Designing a minibinder for an Algoriphagus antitoxin domain protein

The binder covers a patch of helices and loops toward the C-terminus of its target, the antitoxin Xre/MbcA/ParS-like toxin-binding domain-containing protein from Algoriphagus. On this surface, aromatic and aliphatic side chains lie beside serines, amides and exposed backbone.

Target sequence: MSQTWRIRFSASNPEVIETGIRPYHFFQDSPSLVNEPRETYGAVLDFHETGQFFEFLDFTTHDIAEVMEIDPSTLFRWKKEDRKLSKSLTKNLLEMDQIIAKGIRIFGSEALLSQWLHTPNSSLGDQKPANLLKNPYQISLIDQALEAISWGNIL

Starting binder: SKEEILDRLKREAKSVDDAEVKQLFKLLYNVVRQERPDEGFAEFFATPLIKALRERGRDDKVELAREALRWVKSQ

Computed backbone of the complex, before any changes:
Amino acid sequence: MSQTWRIRFSASNPEVIETGIRPYHFFQDSPSLVNEPRETYGAVLDFHETGQFFEFLDFTTHDIAEVMEIDPSTLFRWKKEDRKLSKSLTKNLLEMDQIIAKGIRIFGSEALLSQWLHTPNSSLGDQKPANLLKNPYQISLIDQALEAISWGNIL
Amino acid sequence: SKEEILDRLKREAKSVDDAEVKQLFKLLYNVVRQERPDEGFAEFFATPLIKALRERGRDDKVELAREALRWVKSQ
Repeated sequence: MSQTWRIRFSASNPEVIETGIRPYHFFQDSPSLVNEPRETYGAVLDFHETGQFFEFLDFTTHDIAEVMEIDPSTLFRWKKEDRKLSKSLTKNLLEMDQIIAKGIRIFGSEALLSQWLHTPNSSLGDQKPANLLKNPYQISLIDQALEAISWGNIL
Repeated sequence: SKEEILDRLKREAKSVDDAEVKQLFKLLYNVVRQERPDEGFAEFFATPLIKALRERGRDDKVELAREALRWVKSQ
């Protein structure tokens, strides 16, 4: 969970200073998550809140349907209804976004991370890392890969 | 040797002004310093680094990126 706070003694020009590591990139300020108790597994995303997240991942309609475990026709209905996602699906998307936030931090570039996510990687069995993100069972492989290059001082 | 490659990568990462090139040198350094360097990351970072160096007329620095990648592949 990310934190945003201000340090001001004068109100003329407020300054926002993030005080730590952003745990999420796309969902950090999601209204649904901000309005829920922090440690509750009851927080859920609305469908419209996922748009930029899936656009960044360059997911097709079929990729999104796969992640949401529904068929494409159901996906279009969920979009029209702005359906609330299940708790388990929300948790899965948040875990994916944690990896994205970590990757951006490690790579120093949203664009470079996106390029890596879509480049087949021999260390991951010649799969694109984005394909592994779609599967909650395999997301830990991405996390391990990113942790392996985060070791040591970045000069 | 590993230590010579690391020293050269570190020097380049500190001295280069171009933000993209600097970040790529830092990332390649982090890969090479791993106890068991990941060949996939080495190739992923070396490839755009070489491209970026050539685009900026810095062919003189390309050999370091190639040498680092070859060393990782030999492990």

The binder has 75 residues in four helices and faces the target mainly with helices 2 and 3. Every replacement is in the binder, and every residue numbered above 100 is the target's. All structures here are generated by a model, and all effects on binding are predicted by scoring them, with nothing measured. Each variant is made from the running best, initially the starting binder, and compared with it.

1. What does Q23D+K26R do in helix 2? It scores far below the starting binder. Q23 lies against F107 and hydrogen-bonds to its backbone, while K26 rests on L155. Aspartate cannot donate a hydrogen bond as glutamine can, which may matter, but the variant cannot be placed reliably on the target and neither replacement is tested alone.

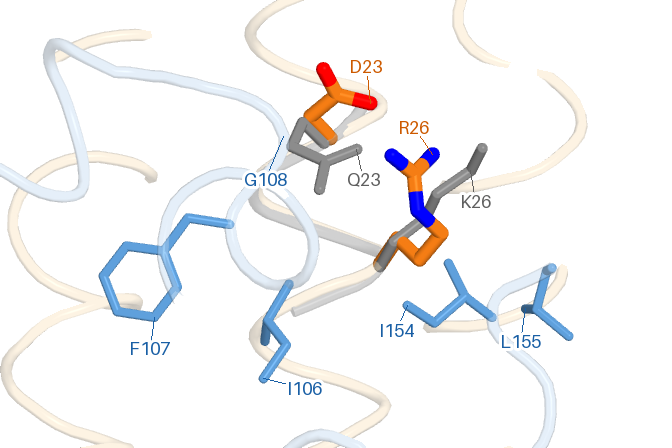
Q23D+K26R laid onto the earlier pose near target F107 and L155, with old side chains gray, new ones orange and target residues blue. The close-ups each come from a single predicted structure, whose polar contacts are dashed; the text goes by what most predictions agree on, which may be fewer bonds.

2. How does the same helix take L27Y+N30V? Predicted binding is greatly reduced, and the binder's position becomes uncertain. In the running best, L27 sits against F107 and N30 grazes I149 and N153. Tyrosine may be too bulky there, or valine may be a poor substitute for a polar amide.

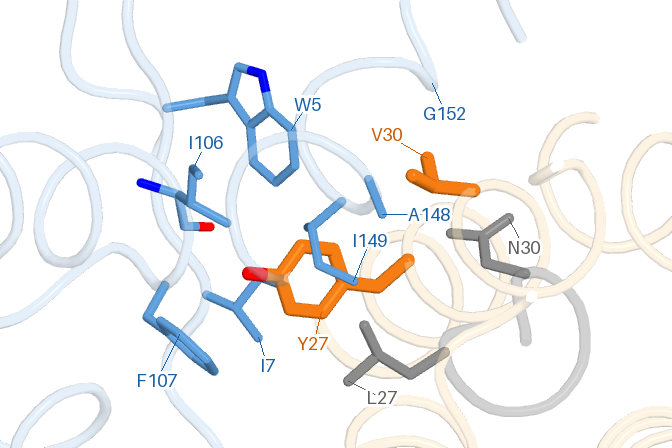
L27Y+N30V with target I106, F107, I149 and G152.

3. What happens with F45D, in helix 3? The modelled interaction gets much weaker, with no dependable arrangement of the complex. F45 presses against the hydrophobic F107 and I149. Aspartate probably fails both by removing that packing and by bringing a charge to a surface that cannot compensate for its lost water.

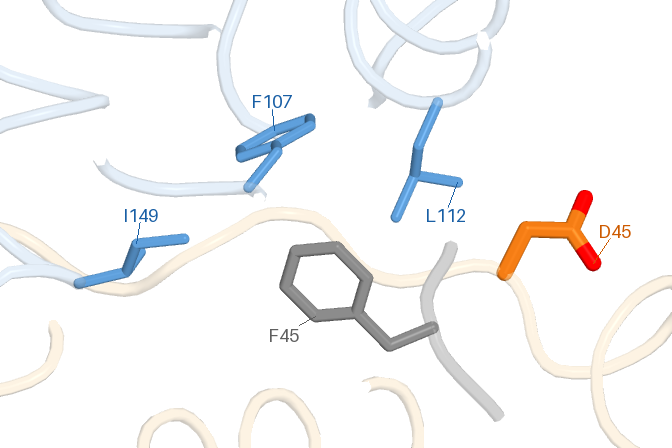
F45D laid onto the earlier pose beside target F107, L112 and I149.

4. And P48R, about a turn farther along? It scores far above the starting binder and becomes the running best. Proline makes no lasting contact, whereas arginine reaches Q115 and hydrogen-bonds to it. Removing a proline may also steady helix 3. The gain comes even though K26 stops packing against L155, and R33 against G152.

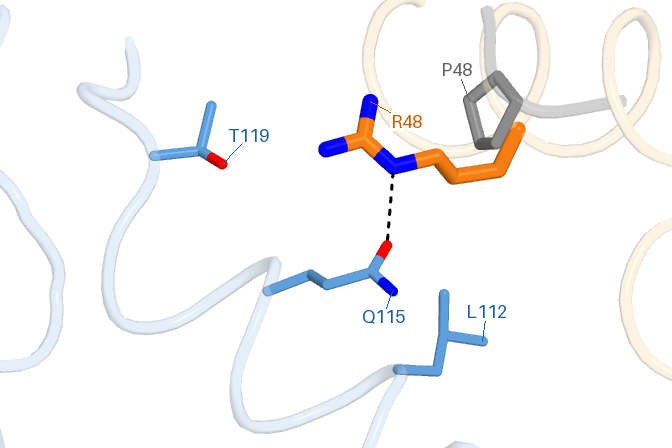
P48R with target L112, Q115 and T119.

5. What comes of G40D+F41V, early in helix 3? Predicted binding is sharply reduced. F41 nestles among F107, W116, A145 and I149, but valine reaches only I149. The backbone hydrogen bond from G40 to S123 gives way to bonds from D40 to S122, with the new carboxylate close to the like charge of D126. Lost packing and repulsion are both plausible causes.

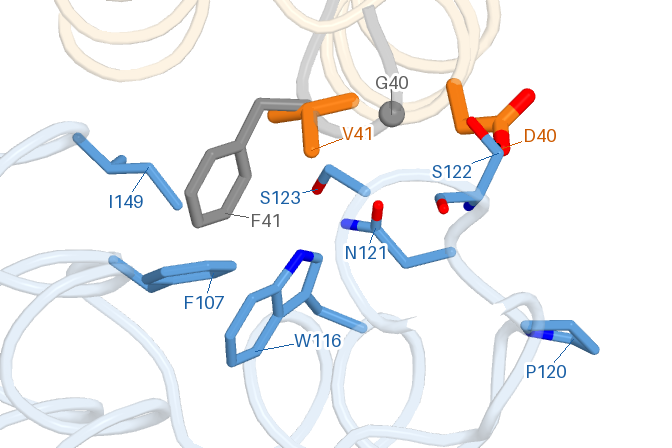
G40D+F41V with target F107, W116, S122, S123 and I149.

6. How does Q23R+R33W fare in helix 2? The modelled interaction gets stronger, and both replacements are carried forward. Q23, by now bonded to the backbone of I106, becomes an arginine that bonds to the backbone of F107 and G108 and lies along them and S109. At position 33, a hydrogen bond to the W151 backbone is traded for tryptophan packing against W151 and G152, and N30 also settles against G152. Either replacement could supply the gain.

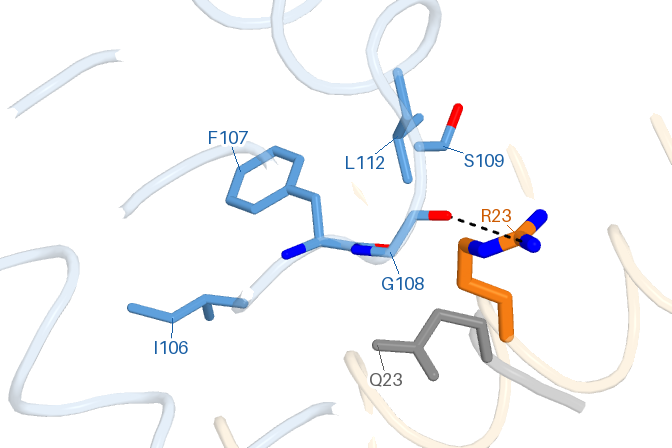
Q23R with target I106, F107, G108 and S109.

7. What is the effect of E43P? The variant scores far below the running best and finds no convincing placement. E43 only brushes S122, so little direct contact is at stake. More likely, proline, which lacks a backbone amide hydrogen, distorts helix 3 between F41 and F44.

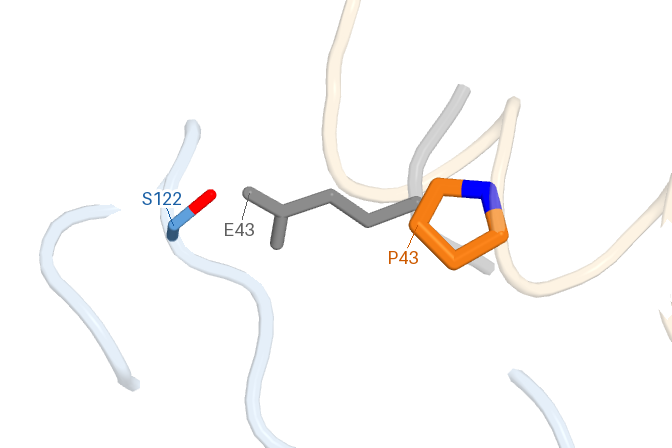
E43P beside target S122.

8. Where does L27M+F44L+R48L lead? Predicted binding is greatly reduced, and the new contacts cannot be trusted. Beforehand, L27 meets F107, F44 spreads across L112, Q115, W116 and T119, and R48 hydrogen-bonds to Q115 and T119. Leucine offers neither a broad ring nor a side-chain hydrogen bond, so losses at 44 and 48 are plausible, though methionine may contribute.

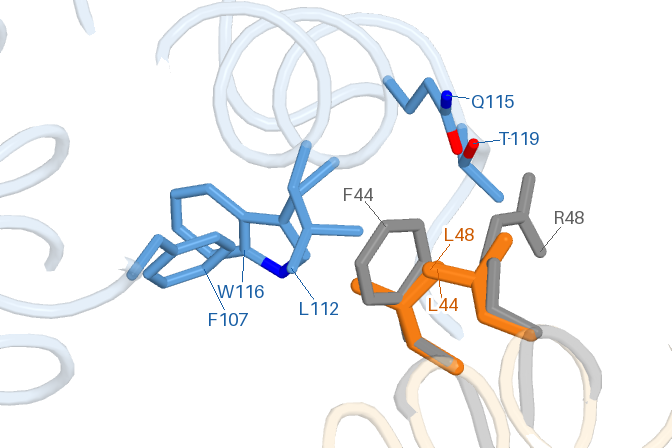
F44L+R48L laid onto the earlier pose by target L112, Q115, W116 and T119.

9. What about Y29D+N30F+F44R? The modelled interaction gets far weaker, leaving the docking unresolved. Y29 only skims G152, but N30 fits against I149 and G152 and bonds to the I149 backbone, which a phenylalanine side chain cannot do. Arginine also puts a charge where F44 covers a largely nonpolar patch. Any of the replacements may share the blame.

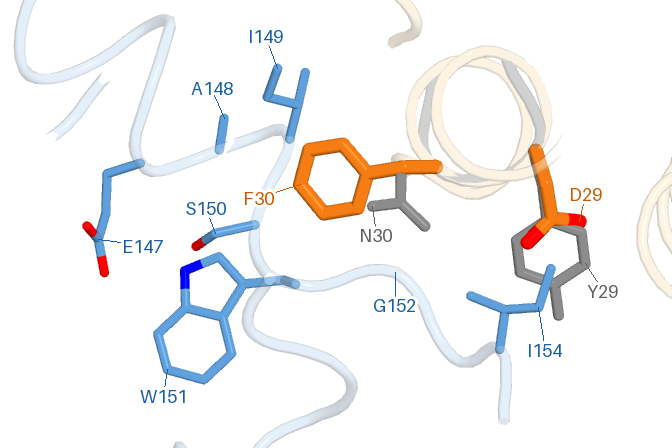
Y29D+N30F laid onto the earlier pose near target I149, W151 and G152.

10. How does the entrance to helix 3 respond to D38Y+E39T+E43I? This variant scores far below the running best, without a reliable bound structure. The loop residue D38 hydrogen-bonds to S123, while E39 and E43 lightly touch S123 and S122, respectively. Losing the aspartate's bond could matter, as could placing two beta-branched residues in the helix.

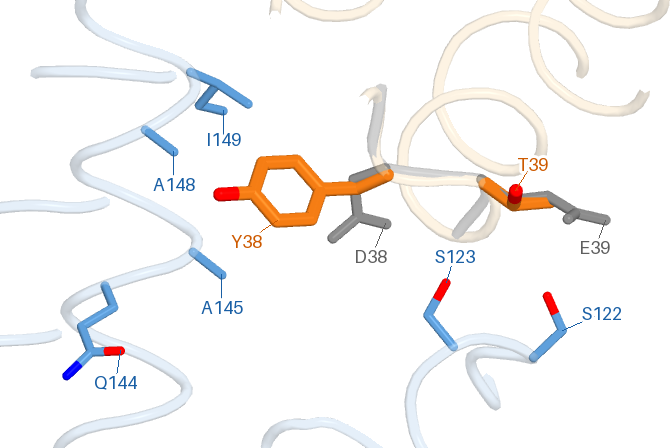
D38Y+E39T laid onto the earlier pose near target S122, S123 and A145.

11. What follows from R23Q+L27A? Predicted binding is much reduced. Glutamine keeps contact with G108 but loses arginine's backbone hydrogen bonds, and alanine falls short of F107, which leucine reaches. N30 also loses its bond to I149, suggesting that helix 2 sits less snugly.

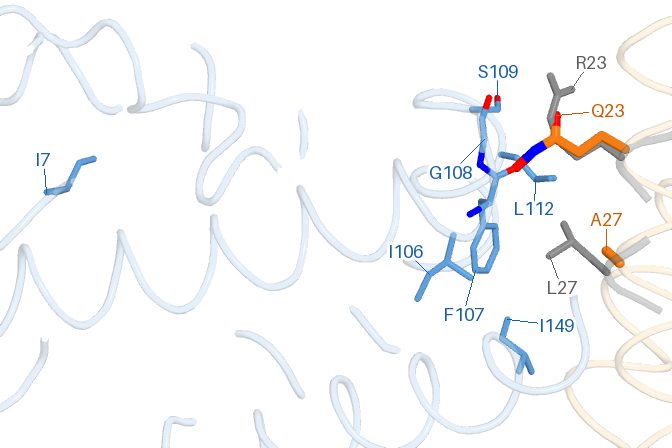
R23Q+L27A with target F107, G108, S109 and I149.

12. What does E43F do on its own? The modelled interaction gets much weaker. Glutamate has only a glancing contact with S122, and phenylalanine finds no consistent partner on the target. The contacts do not explain a loss this large.

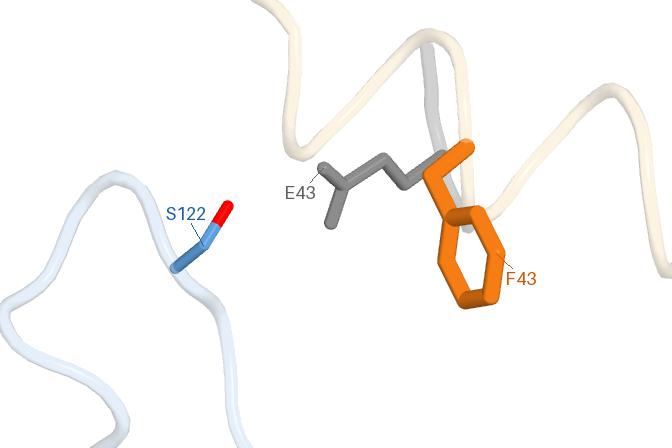
E43F beside target S122.

13. How does W33I+Q34Y+E43D compare? Predicted binding is essentially unchanged, and the running best stays. Isoleucine merely grazes G152, where tryptophan covers both it and W151. In the following loop, tyrosine rests on A148, which Q34 hardly reaches, while D43 stays clear of the target. A gain at 34 may offset a loss at 33.

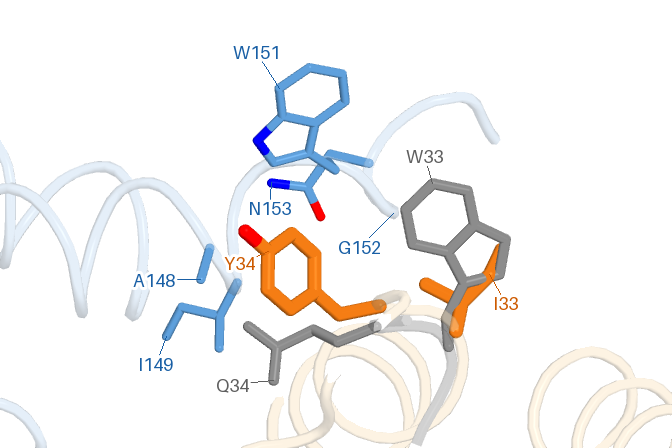
W33I+Q34Y with target A148, I149, W151 and G152.

14. What results from K10R+E39R+F45G? It scores far below the running best, and its placement is doubtful. K10, in helix 1, and E39 have only marginal contacts, with L155 and S123. Glycine removes the F45 ring from F107 and I149 and may loosen the helix. That makes it the likeliest cause, in keeping with F45D, though it is not isolated here.

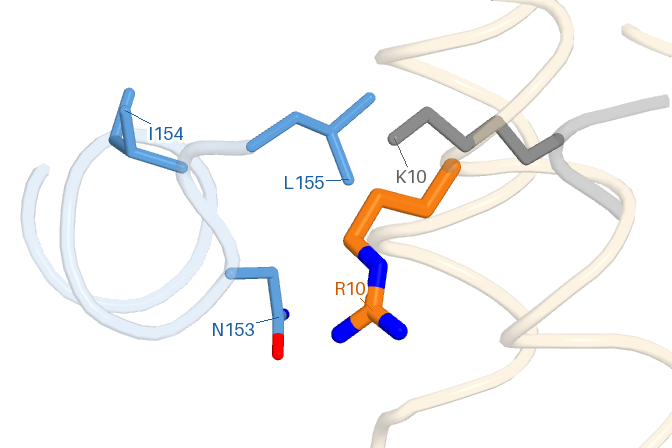
K10R with target N153, I154 and L155.

15. And A13Y+E43A? The variant scores about level with the running best and is not kept. Unlike alanine, Y13 reaches from helix 1 to I154, and K10 gains packing against I154 and a bond to the L155 backbone. A43 gives up the faint touch on S122. Added contacts at the target's tail thus bring no net predicted benefit in this combination.

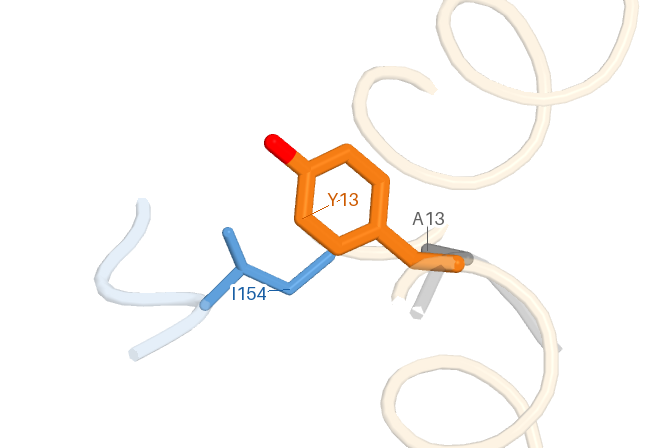
A13Y beside target I154.

16. What does N30I alone do in helix 2? Predicted binding is greatly reduced. Isoleucine still lies against I149 and G152, but the hydrogen bond to the I149 backbone disappears, and W33 loses its packing on G152. This position appears to need a polar group as well as a close fit, which agrees with the variants carrying valine or phenylalanine there.

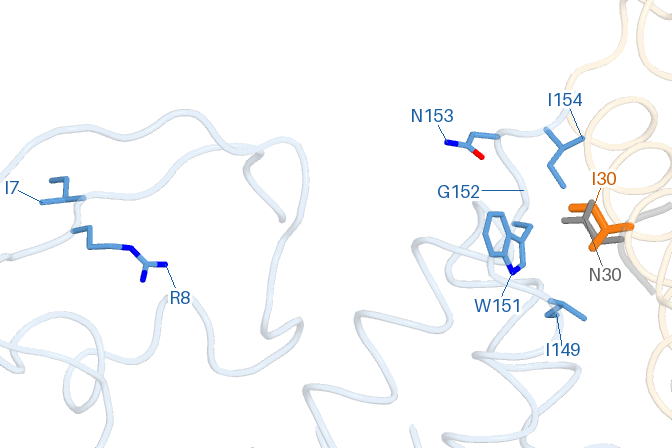
N30I with target I149, W151, G152 and N153.

17. How does L24I+W33L+F44Y turn out? The modelled interaction gets far weaker. Y44 adds hydrogen bonds to the backbone of L112 and W116, yet packing against L112 fades at both 24 and 44. L33 leaves W151 and G152 and just brushes N153. R23 also loses its bond to F107, and R48 its bond to T119. These scattered losses seem to outweigh the new bonds.

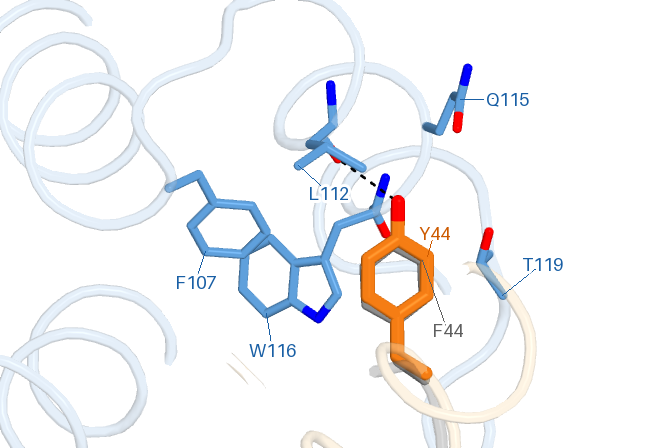
F44Y with target L112, Q115, W116 and T119.

18. What happens under L27V+E39G+F45L? It scores far below the running best. V27 still meets F107 and G39 gives up only a slight contact, but L45 merely skims L112 instead of covering F107 and I149. The binder shifts, with D38 moving to N121 and S122 and both D38 and G40 losing their bonds to S123. The missing ring may drive this shift, though the other replacements could contribute.

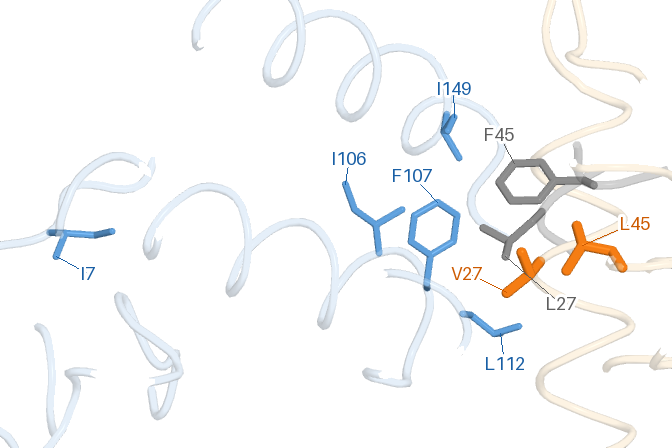
L27V+F45L with target F107, L112 and I149.

19. What does I5L+K26N+V72A bring? Predicted binding is improved, and this variant becomes the running best. K26 hardly reaches L155, whereas N26 lies against N153 and hydrogen-bonds to it. R23 moves its backbone bonding from F107 and G108 to I106 and leaves S109, and both R23 and L27 gain contact with L155. Positions 5 and 72, in helices 1 and 4, have no lasting target contact before or after, so N26 is the most direct explanation, although effects through the fold remain possible.

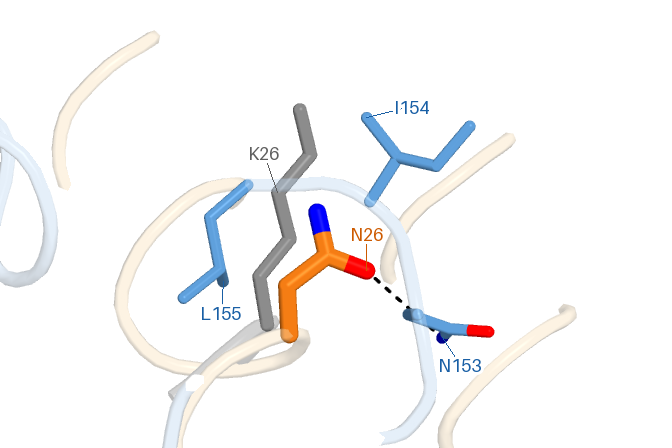
K26N with target N153, I154 and L155.

The best design overall is variant 19, which carries I5L+Q23R+K26N+R33W+P48R+V72A. It scores far above the starting binder, and its interface is predicted with confidence.

Final sequence: SKEELLDRLKREAKSVDDAEVKRLFNLLYNVVWQERPDEGFAEFFATRLIKALRERGRDDKVELAREALRWAKSQ

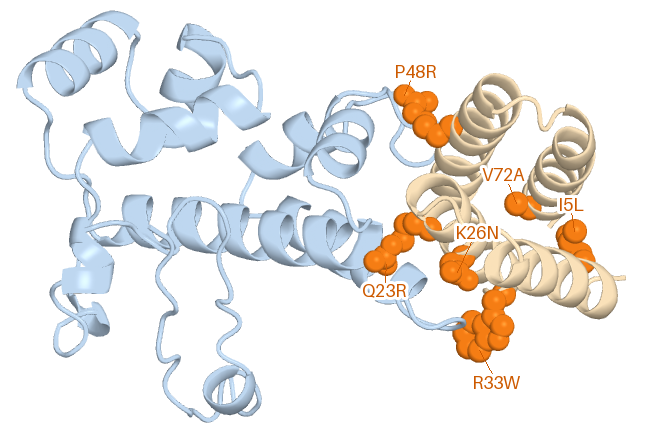
The whole final complex, with the target pale blue, the binder pale orange and side chains that differ from the start as orange spheres.

So what does this target want from a binder? The predictions favor an aromatic core on helix 3, with F41, F44 and F45 covering the hydrophobic surface formed by the target's F107, L112, W116, A145 and I149. Every variant that alters one of these rings scores far lower, though only F45 is tested alone. Polar contacts flank the core: D38 and the G40 backbone bond to S123 at one end, and a long hydrogen-bond donor at 48, arginine, reaches Q115 at the other.

Along helix 2, the predictions favor a small amide at 30, where asparagine ends up bonded to the backbone of I149, W151 and N153. They also favor arginine at 23 to reach the backbone around I106, asparagine at 26 for N153, leucine at 27 against I106 and L155, and tryptophan at 33 over W151 and G152, although those preferences all rest on combined replacements.

The predictions argue against shrinking or charging the phenylalanines, making position 30 hydrophobic and, less certainly, placing an acid near the target's D126. They also disfavor proline or phenylalanine at 43, even though that position scarcely meets the target and variants carrying aspartate or alanine there hold level.